Engineer: The surface this nanobody covers on its target, a bacterial ester cyclase, takes in a helix near the C-terminus, the strand before it and neighbouring loops.

The target sequence is MTLKTIATRWIEEIWRPGDLATFFELHAAQFADRSPSDRPADREAYRQSILDLYAAFPDFFTVIDDLVCDEAAGKAAIRWTATGTHQGAFMGIEPTGRVITFHGIEIIRVVEDRIVERWGEWDGLVIYAQLTSSDALR

The starting binder is EVQLVESGGRLVRTGGSLRLSCAASGSTFSVFLYGWFRQAPGKEREVVALIDRRSGRTWHADFVKGRFTISRDNAKNTVYLQMNSLKPEDTAVYYCAAILEFGTKSYWGQGTQVTVSS

Here is the predicted structure of the unmutated complex.
Amino acid sequence: MTLKTIATRWIEEIWRPGDLATFFELHAAQFADRSPSDRPADREAYRQSILDLYAAFPDFFTVIDDLVCDEAAGKAAIRWTATGTHQGAFMGIEPTGRVITFHGIEIIRVVEDRIVERWGEWDGLVIYAQLTSSDALR
Amino acid sequence: EVQLVESGGRLVRTGGSLRLSCAASGSTFSVFLYGWFRQAPGKEREVVALIDRRSGRTWHADFVKGRFTISRDNAKNTVYLQMNSLKPEDTAVYYCAAILEFGTKSYWGQGTQVTVSS
């Protein structure tokens, strides 16, 4: 598979409604999440964080806005936009039913057709503000 | 776990200024956002301002924009709310909050009373 194909499968199969059926196929056993976070960096902790996100936003849906590949480094950078409906507790906020929209960037490193490292950044301030801004709005 | 202690709430006159402080301790490296919230009698708690712990980006509710400013002193692990041009409708208990990136938990202080008199 190409870097472009793996990056596309990652977004479409992991970060869209469905299941995580291909999670273990796409992520190497030694996968490490390199993002700034207090959770463990291992593959299972990452998988659990995704499950937690879907518990809060069952319809979480991500589209690729841009994809840049460095074949020599085995890296892909993905600029994305996501939407979701707030249906479960998230960041200390009980379900609001509001639709959120935000964007972010992921960098993944691929070895032997499996993702071994990920760095991701997304704007939690924008999400939280959308869920809590002007409690007077219905 | 994160512990938050607010201070600085008091009686001020309309048009006056006040700075609230929130001292954070414990597992503060896990905090994603700090925020100031307020609750007036008979009303629901509402967000006033937010600050991203890592980037320092801020957000302010429209009803305080231009009057209130959230800030943070990284060395002191303290979050501030500078409140200017105070109005009687700003009268409320002000709460500091620490919001984590994932999961359902947030941590709250005990609140500090701000009263704006005419």

Analyst: Every structure and outcome here comes from computation, with nothing measured in an assay. Numbering runs sequentially along each chain, without an antibody scheme, and each trial is compared with the baseline, the best design so far.

Engineer: In the binder's CDR3, Ile99 rests against target Met91 and Tyr128, while Leu100 grazes Met91. Would I99F with L100W be a step backward?

Analyst: Yes, predicted binding worsens sharply. The variant has no reliable placement on the target. Larger aromatic side chains may crowd the interface, though neither edit can be blamed alone.

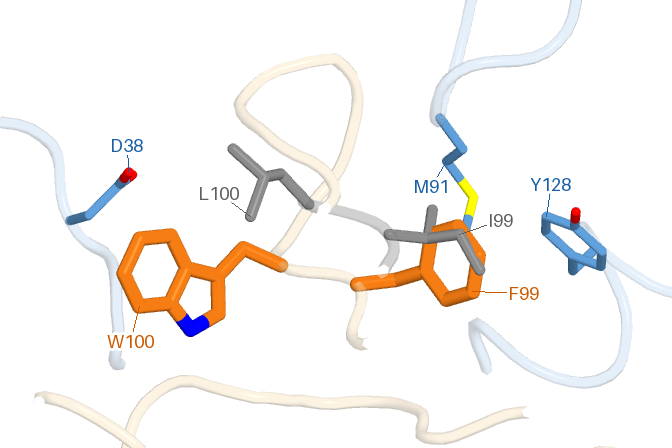
I99F and L100W near target Asp38, Met91 and Tyr128, with old side chains gray, new ones orange and target residues blue. Only one of the repeated predictions is pictured each time, with dashes for its possible hydrogen bonds; a bond that most other predictions lack is treated as absent in the text.

Engineer: Leu50 in CDR2 meets Leu125, Tyr128 and Ala129 on the target helix. Is predicted binding diminished in the L50W variant?

Analyst: Yes, greatly diminished, and no convincing complex emerges. Leucine already lies against the helix, so tryptophan's double ring probably lacks room.

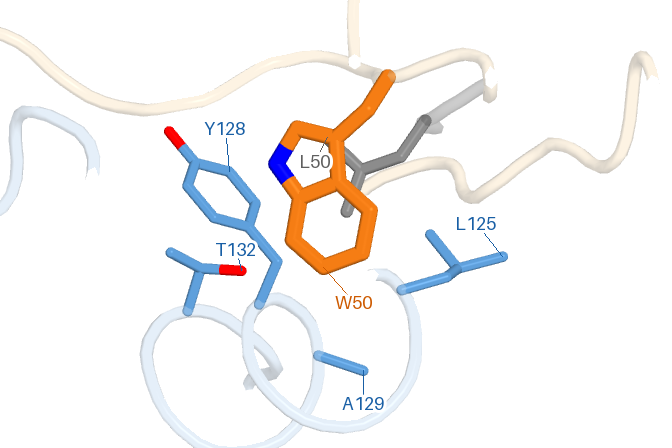
L50W beside target Leu125, Tyr128, Ala129 and Thr132.

Engineer: Binder Thr58, in CDR2, brushes target Leu125. In CDR3, Ile99 meets target Met91 and Tyr128, and Glu101 skims Pro36, Ser37, Met91 and Trp122. If T58V, I99Y and E101M were made, would binding suffer?

Analyst: Yes, it is predicted to suffer badly, leaving the binding geometry uncertain. An aromatic ring at position 99 is again a suspect, but the edits cannot be separated.

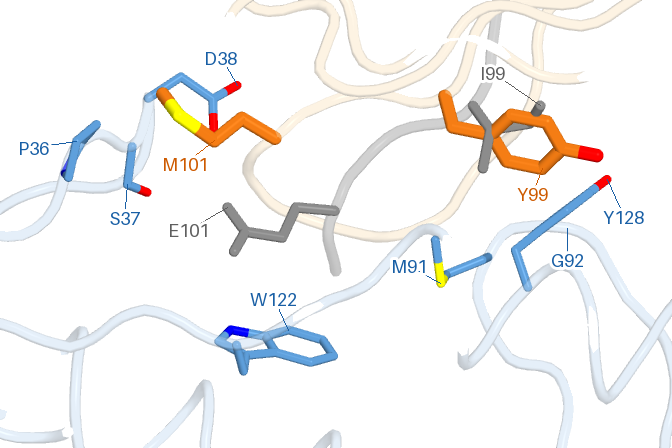
E101M and I99Y, overlaid on the earlier pose, near target Pro36, Met91, Trp122 and Tyr128.

Engineer: Leu33 in CDR1 contacts target Leu125 and Tyr128, and binder Ile99 and Glu101 sit as before. Could you help me understand how L33M, I99F and E101R together affect recognition?

Analyst: Modelled recognition suffers heavily, with no dependable pose. This also fits crowding at position 99, although the flexible methionine or reversed charge could contribute. The starting design remains the baseline.

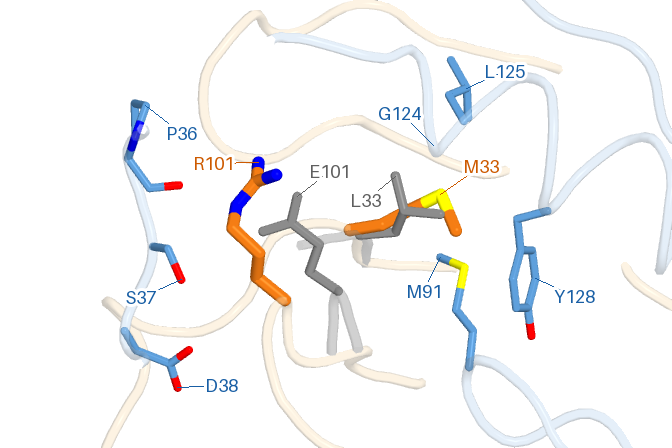
E101R and L33M, overlaid on the earlier pose, near target Ser37, Met91, Leu125 and Tyr128.

Engineer: Take binder Glu101 alone, with its light contacts around target Met91 and Trp122. Claim: E101V makes a better binder than the baseline. Agree or disagree?

Analyst: Agree, it is predicted to bind better, and E101V is carried forward. Val101 nestles against target Trp122 and forms a backbone-to-backbone hydrogen bond with Met91, while binder Phe102 gains target Phe90. A compact nonpolar side chain probably suits these greasy neighbours better than a carboxylate, which is costly to pull from water.

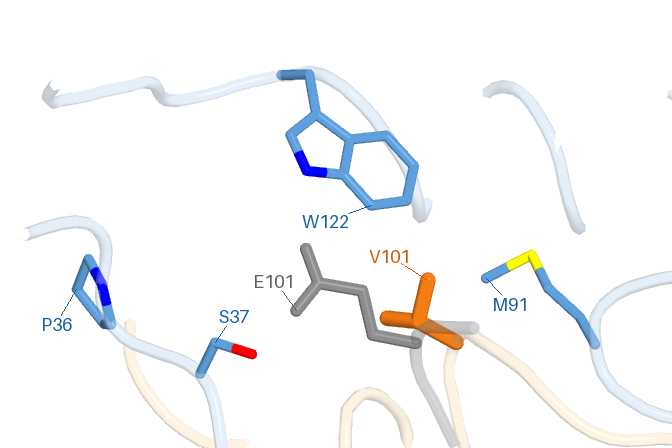
E101V among target Pro36, Ser37, Met91 and Trp122.

Engineer: Phe29 in CDR1 has no consistent target contact. In CDR3, Gly103 now shares a backbone hydrogen bond with target Gly92, and Thr104 leans on target Ala89. Would F29S, G103A and T104E be a step backward?

Analyst: No, a predicted step forward, and all three join the baseline. Ala103 keeps the hydrogen bond, while Ser29 and Glu104 only graze target Ser37 and Gly92, respectively. Binder Arg57 loses its salt bridge to target Asp123, and binder Phe102 leaves target Phe90. These contacts don't explain the gain.

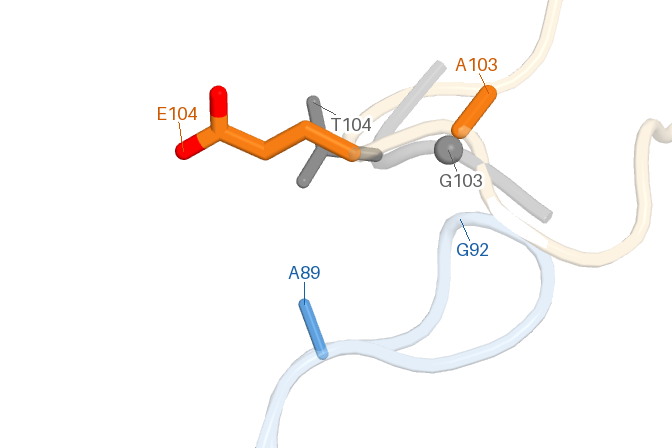
G103A and T104E beside target Ala89 and Gly92.

Engineer: Phe32 in CDR1 lies against target Met91, Trp122 and Gly124. Is binding diminished in the F32H variant?

Analyst: Yes, severely diminished in the prediction, which cannot place the binder reliably. Histidine keeps a ring but is smaller and more polar, likely a poor match for this hydrophobic patch.

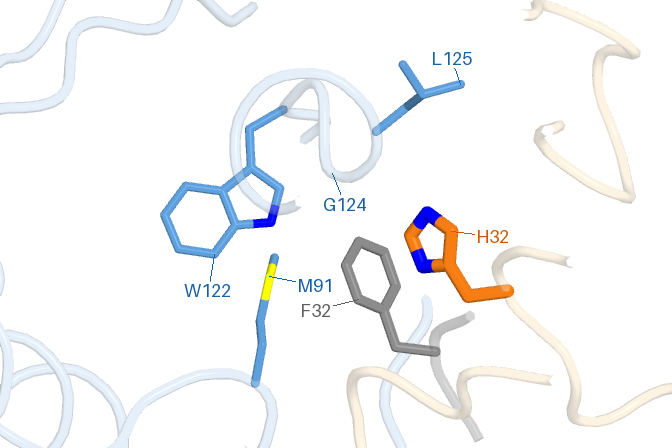
F32H among target Met91, Trp122, Gly124 and Leu125.

Engineer: Ser30 in CDR1 now only brushes target Asp38, and Arg57 in CDR2 rests on target Leu125. If S30E and R57S were made, would binding suffer?

Analyst: No, computed binding would actually improve, so both are kept. Glu30 sits against target Asp38, and Ser57 scarcely reaches Leu125. Binder Val101 gains contact with target Ser37 and a backbone hydrogen bond to Asp38, though binder Arg54 leaves target Pro36 and Ala103 loses its bond to target Gly92. Neighbouring acids are not obviously favourable, so the benefit may come from CDR3 resettling. Neither edit can take sole credit.

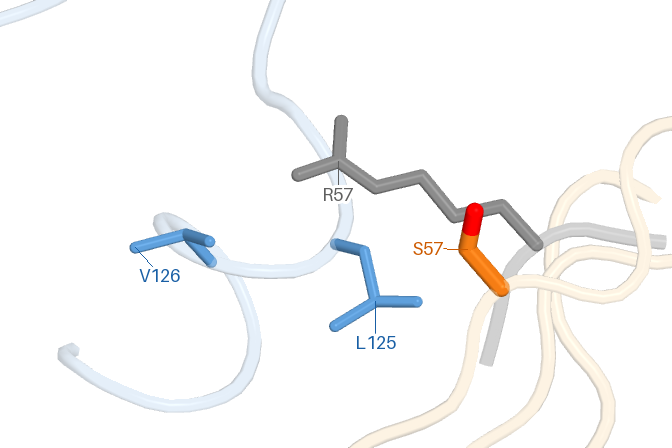
R57S beside target Leu125 and Val126.

Engineer: Binder Ser57 skims target Leu125. Phe102 in CDR3 contacts target Ser37, Asp38, Arg39 and Ser49, with a backbone hydrogen bond to Asp38. I wonder what S57G with F102W does to recognition.

Analyst: Predicted recognition looks essentially the same, so the baseline stays. Gly57 remains marginal. Trp102 keeps the hydrogen bond and trades target Ser37 for Asp52, Leu53 and Phe90, but binder Val101 loses its links to target Ser37 and Asp38. The gains and losses may cancel.

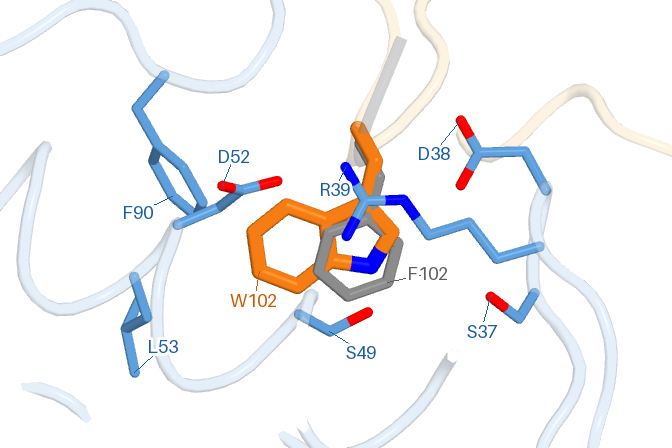
F102W among target Ser37, Asp38, Arg39, Ser49, Asp52, Leu53 and Phe90.

Engineer: In CDR2, Leu50 meets target Tyr128 and Ala129, and Ile51 grazes Leu125. Binder Phe102 lies along the target's Asp38 loop. Claim: L50Y, I51P and F102K together beat the baseline. Agree or disagree?

Analyst: Disagree; the variant is expected to bind far worse, and its position is unresolved. Tyrosine could crowd the helix, proline could distort the binder's strand, and lysine would bring positive charge near target Arg39.

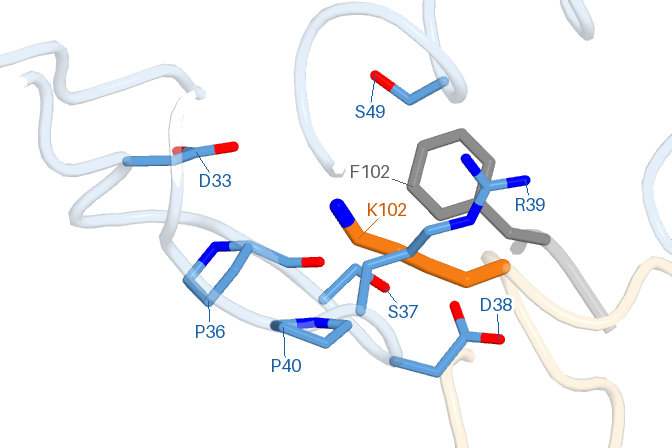
F102K, overlaid on the earlier pose, near target Ser37, Asp38, Arg39 and Ser49.

Engineer: Would L50Y alone, replacing that leucine against target Tyr128 and Ala129, be a step backward?

Analyst: Yes, modelled binding worsens greatly. The binder adopts another pose, where Tyr50 hydrogen-bonds to target Asp59 and contacts Phe61 and Thr83. Together with L50W, this suggests that a large aromatic cannot fit against the helix. New contacts in a displaced pose need not signal progress.

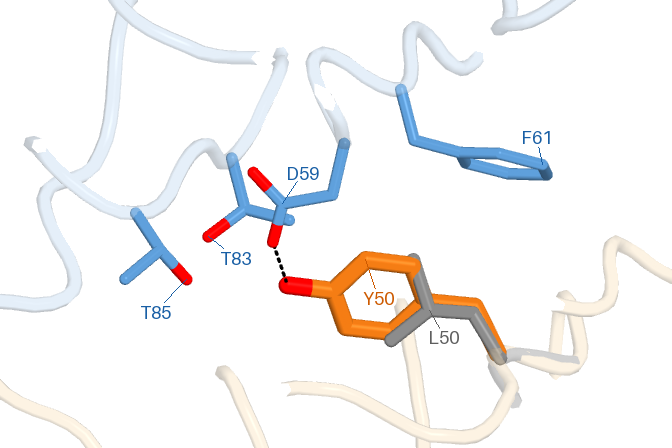
L50Y, with the old binder overlaid on the new pose, near target Asp59, Phe61, Thr83 and Thr85.

Engineer: Binder Leu33 touches target Leu125 and Tyr128. Is predicted binding diminished in the L33V variant?

Analyst: Yes, drastically, and no trustworthy pose remains. Valine is still hydrophobic, but it is shorter and branches closer to the backbone, so it may fail to reach the helix.

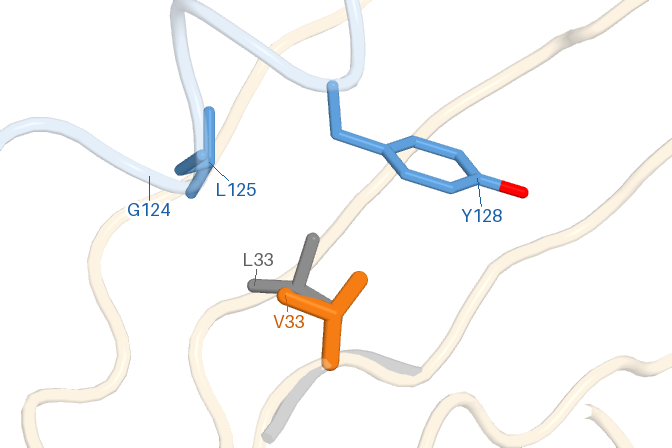
L33V, overlaid on the earlier pose, near target Gly124, Leu125 and Tyr128.

Engineer: Back to binder Phe32, against target Met91, Trp122 and Gly124. If F32L were made, would binding suffer?

Analyst: Yes, the predicted loss is large. Of those partners, Leu32 retains only Gly124. Binder Val101 and Phe102 gain target Phe90, while Leu100 and Val101 lose links to the target's Asp38 loop. Since histidine also fares badly, this position seems to need both hydrophobicity and a broad ring.

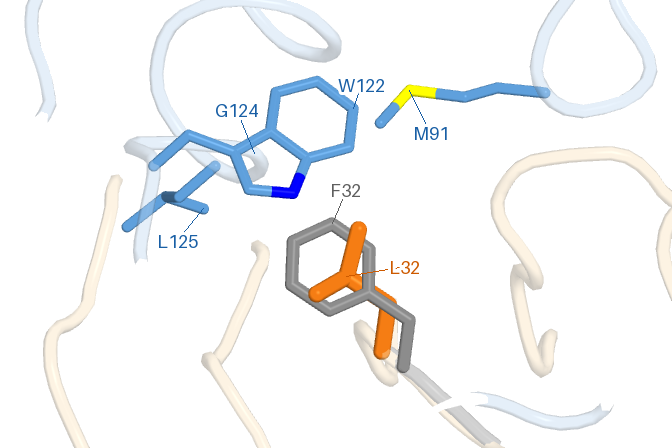
F32L among target Met91, Trp122, Gly124 and Leu125.

Engineer: Ser106 in CDR3 lightly touches target Met91 and Gly92. Could you help me understand the effect of S106E on recognition?

Analyst: Computed recognition suffers. Glu106 makes the same faint contacts. Elsewhere, binder Val101 loses target Ser37, yet binder Arg54 regains target Pro36 and binder Asp62 moves clear of the like-charged target Asp135. These mixed changes offer no clear explanation.

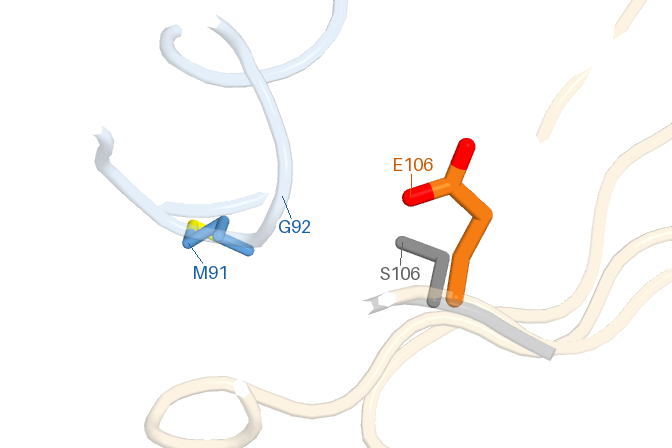
S106E beside target Met91 and Gly92.

Engineer: Arg54 in CDR2, initially salt-bridged to target Glu121, now only brushes it. Claim: R54H is a better binder than the baseline. Agree or disagree?

Analyst: Disagree; it is predicted to bind worse. His54 settles against target Pro36, and CDR3 gains target Phe90 and Asp52. However, binder Trp59, Val101 and Phe102 lose their packing against target Ser133, Ser37 and Asp38, respectively. Those losses, or the missing positive charge near Glu121, may be responsible.

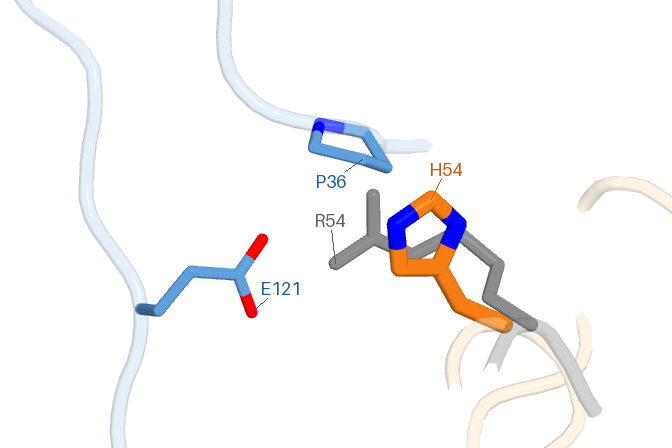
R54H beside target Pro36 and Glu121.

Engineer: Binder Leu100 now rests on target Asp38. Its neighbour Val101 contacts target Ser37 and Trp122, with a backbone hydrogen bond to Asp38. Would L100F with V101N be a step backward?

Analyst: Yes, predicted binding falls steeply, with no clear docking arrangement. Phenylalanine may be too bulky, or asparagine too polar beside Trp122; this trial cannot tell which.

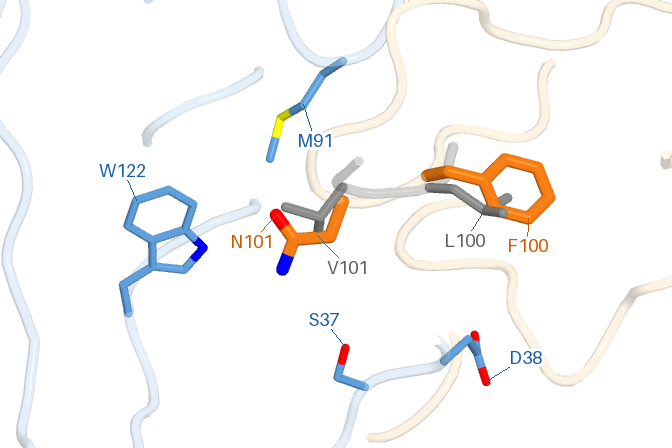
V101N and L100F among target Ser37, Asp38, Met91 and Trp122.

Engineer: Is binding diminished by L100D alone, which replaces that leucine against target Asp38?

Analyst: Yes, strongly diminished in the model, and the complex is poorly defined. Aspartate removes nonpolar surface and probably repels Asp38. Binder Glu30 is accepted beside the same residue, perhaps because its charge has more freedom to point away.

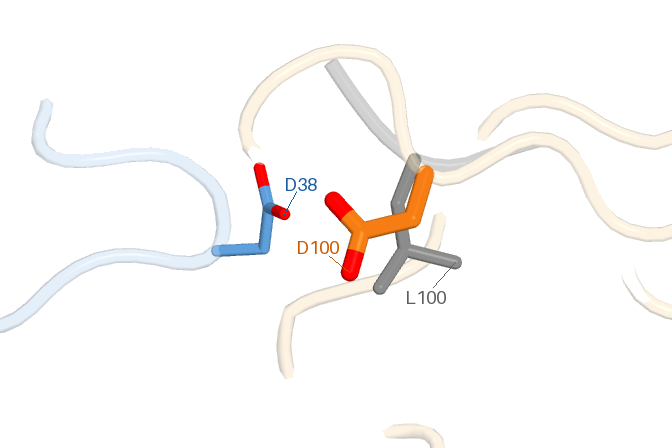
L100D, overlaid on the earlier pose, beside target Asp38.

Engineer: Binder Phe32 covers target Met91, Trp122 and Gly124, binder Ser57 grazes target Leu125, and binder Phe102 lines the target's Asp38 loop. If F32N, S57I and F102D were made, would binding suffer?

Analyst: Yes, it is expected to suffer greatly. The pose changes: Asn32 meets target Phe61, Ile57 skims target Pro17, and Asp102 lies against target Val63, near the like charge of Asp65. Removing both aromatic rings plausibly undoes the original fit, though the individual effects are not isolated.

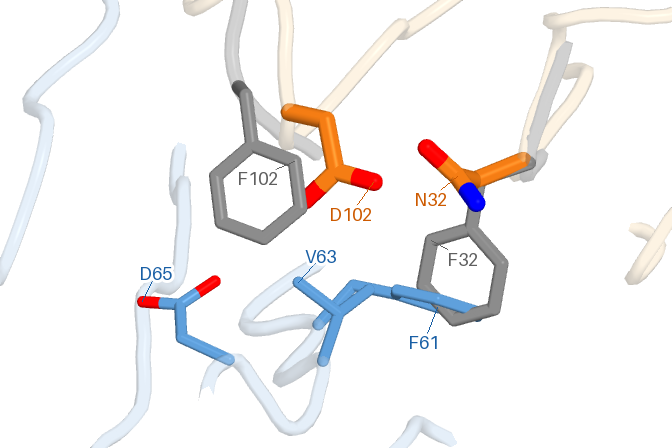
F102D and F32N, with the old binder overlaid on the new pose, near target Phe61, Val63 and Asp65.

Engineer: Which design comes out best overall?

Analyst: The one carrying F29S, S30E, R57S, E101V, G103A and T104E. It is predicted to bind far better than the start, with a confidently modelled interface.

Its sequence is EVQLVESGGRLVRTGGSLRLSCAASGSTSEVFLYGWFRQAPGKEREVVALIDRRSGSTWHADFVKGRFTISRDNAKNTVYLQMNSLKPEDTAVYYCAAILVFAEKSYWGQGTQVTVSS

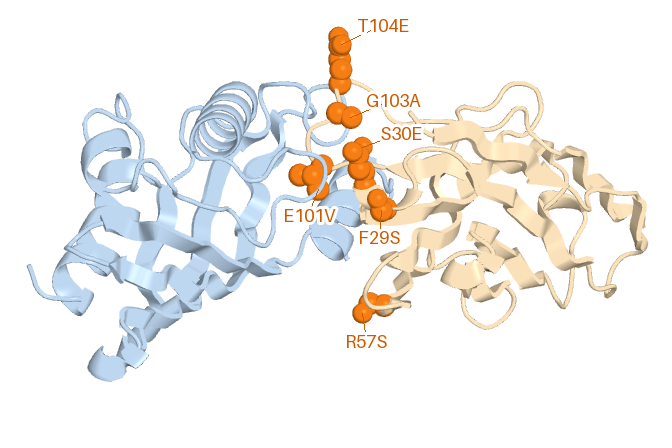
The whole final complex, with the target pale blue, the binder pale orange and side chains that differ from the start as orange spheres.

Engineer: What does this target want from a binder?

Analyst: The predictions favor a closely fitted hydrophobic face against the target helix. Binder Leu33, Phe37, Leu50 and Ile99 surround target Tyr128, while binder Val47 and Trp59 extend the contact toward target Ser133. Leucine is preferred at binder positions 33 and 50, and phenylalanine at 32, over target Met91 and Trp122.

In CDR3, they favor leucine at 100, a compact nonpolar valine at 101 and an aromatic at 102, where tryptophan also appears tolerated. The backbone of binder residues 101 to 103 hydrogen-bonds to target Asp38. Binder Ser29, Glu30, Ser57, Ala103 and Glu104 are supported only in the groups in which they arrive.

The predictions argue against large aromatics at binder position 50 and probably 99, valine at 33, smaller or more polar residues at 32, acids at 100 or 106, and histidine in place of Arg54. On this surface, they favor matching a side chain's shape as well as its hydrophobicity.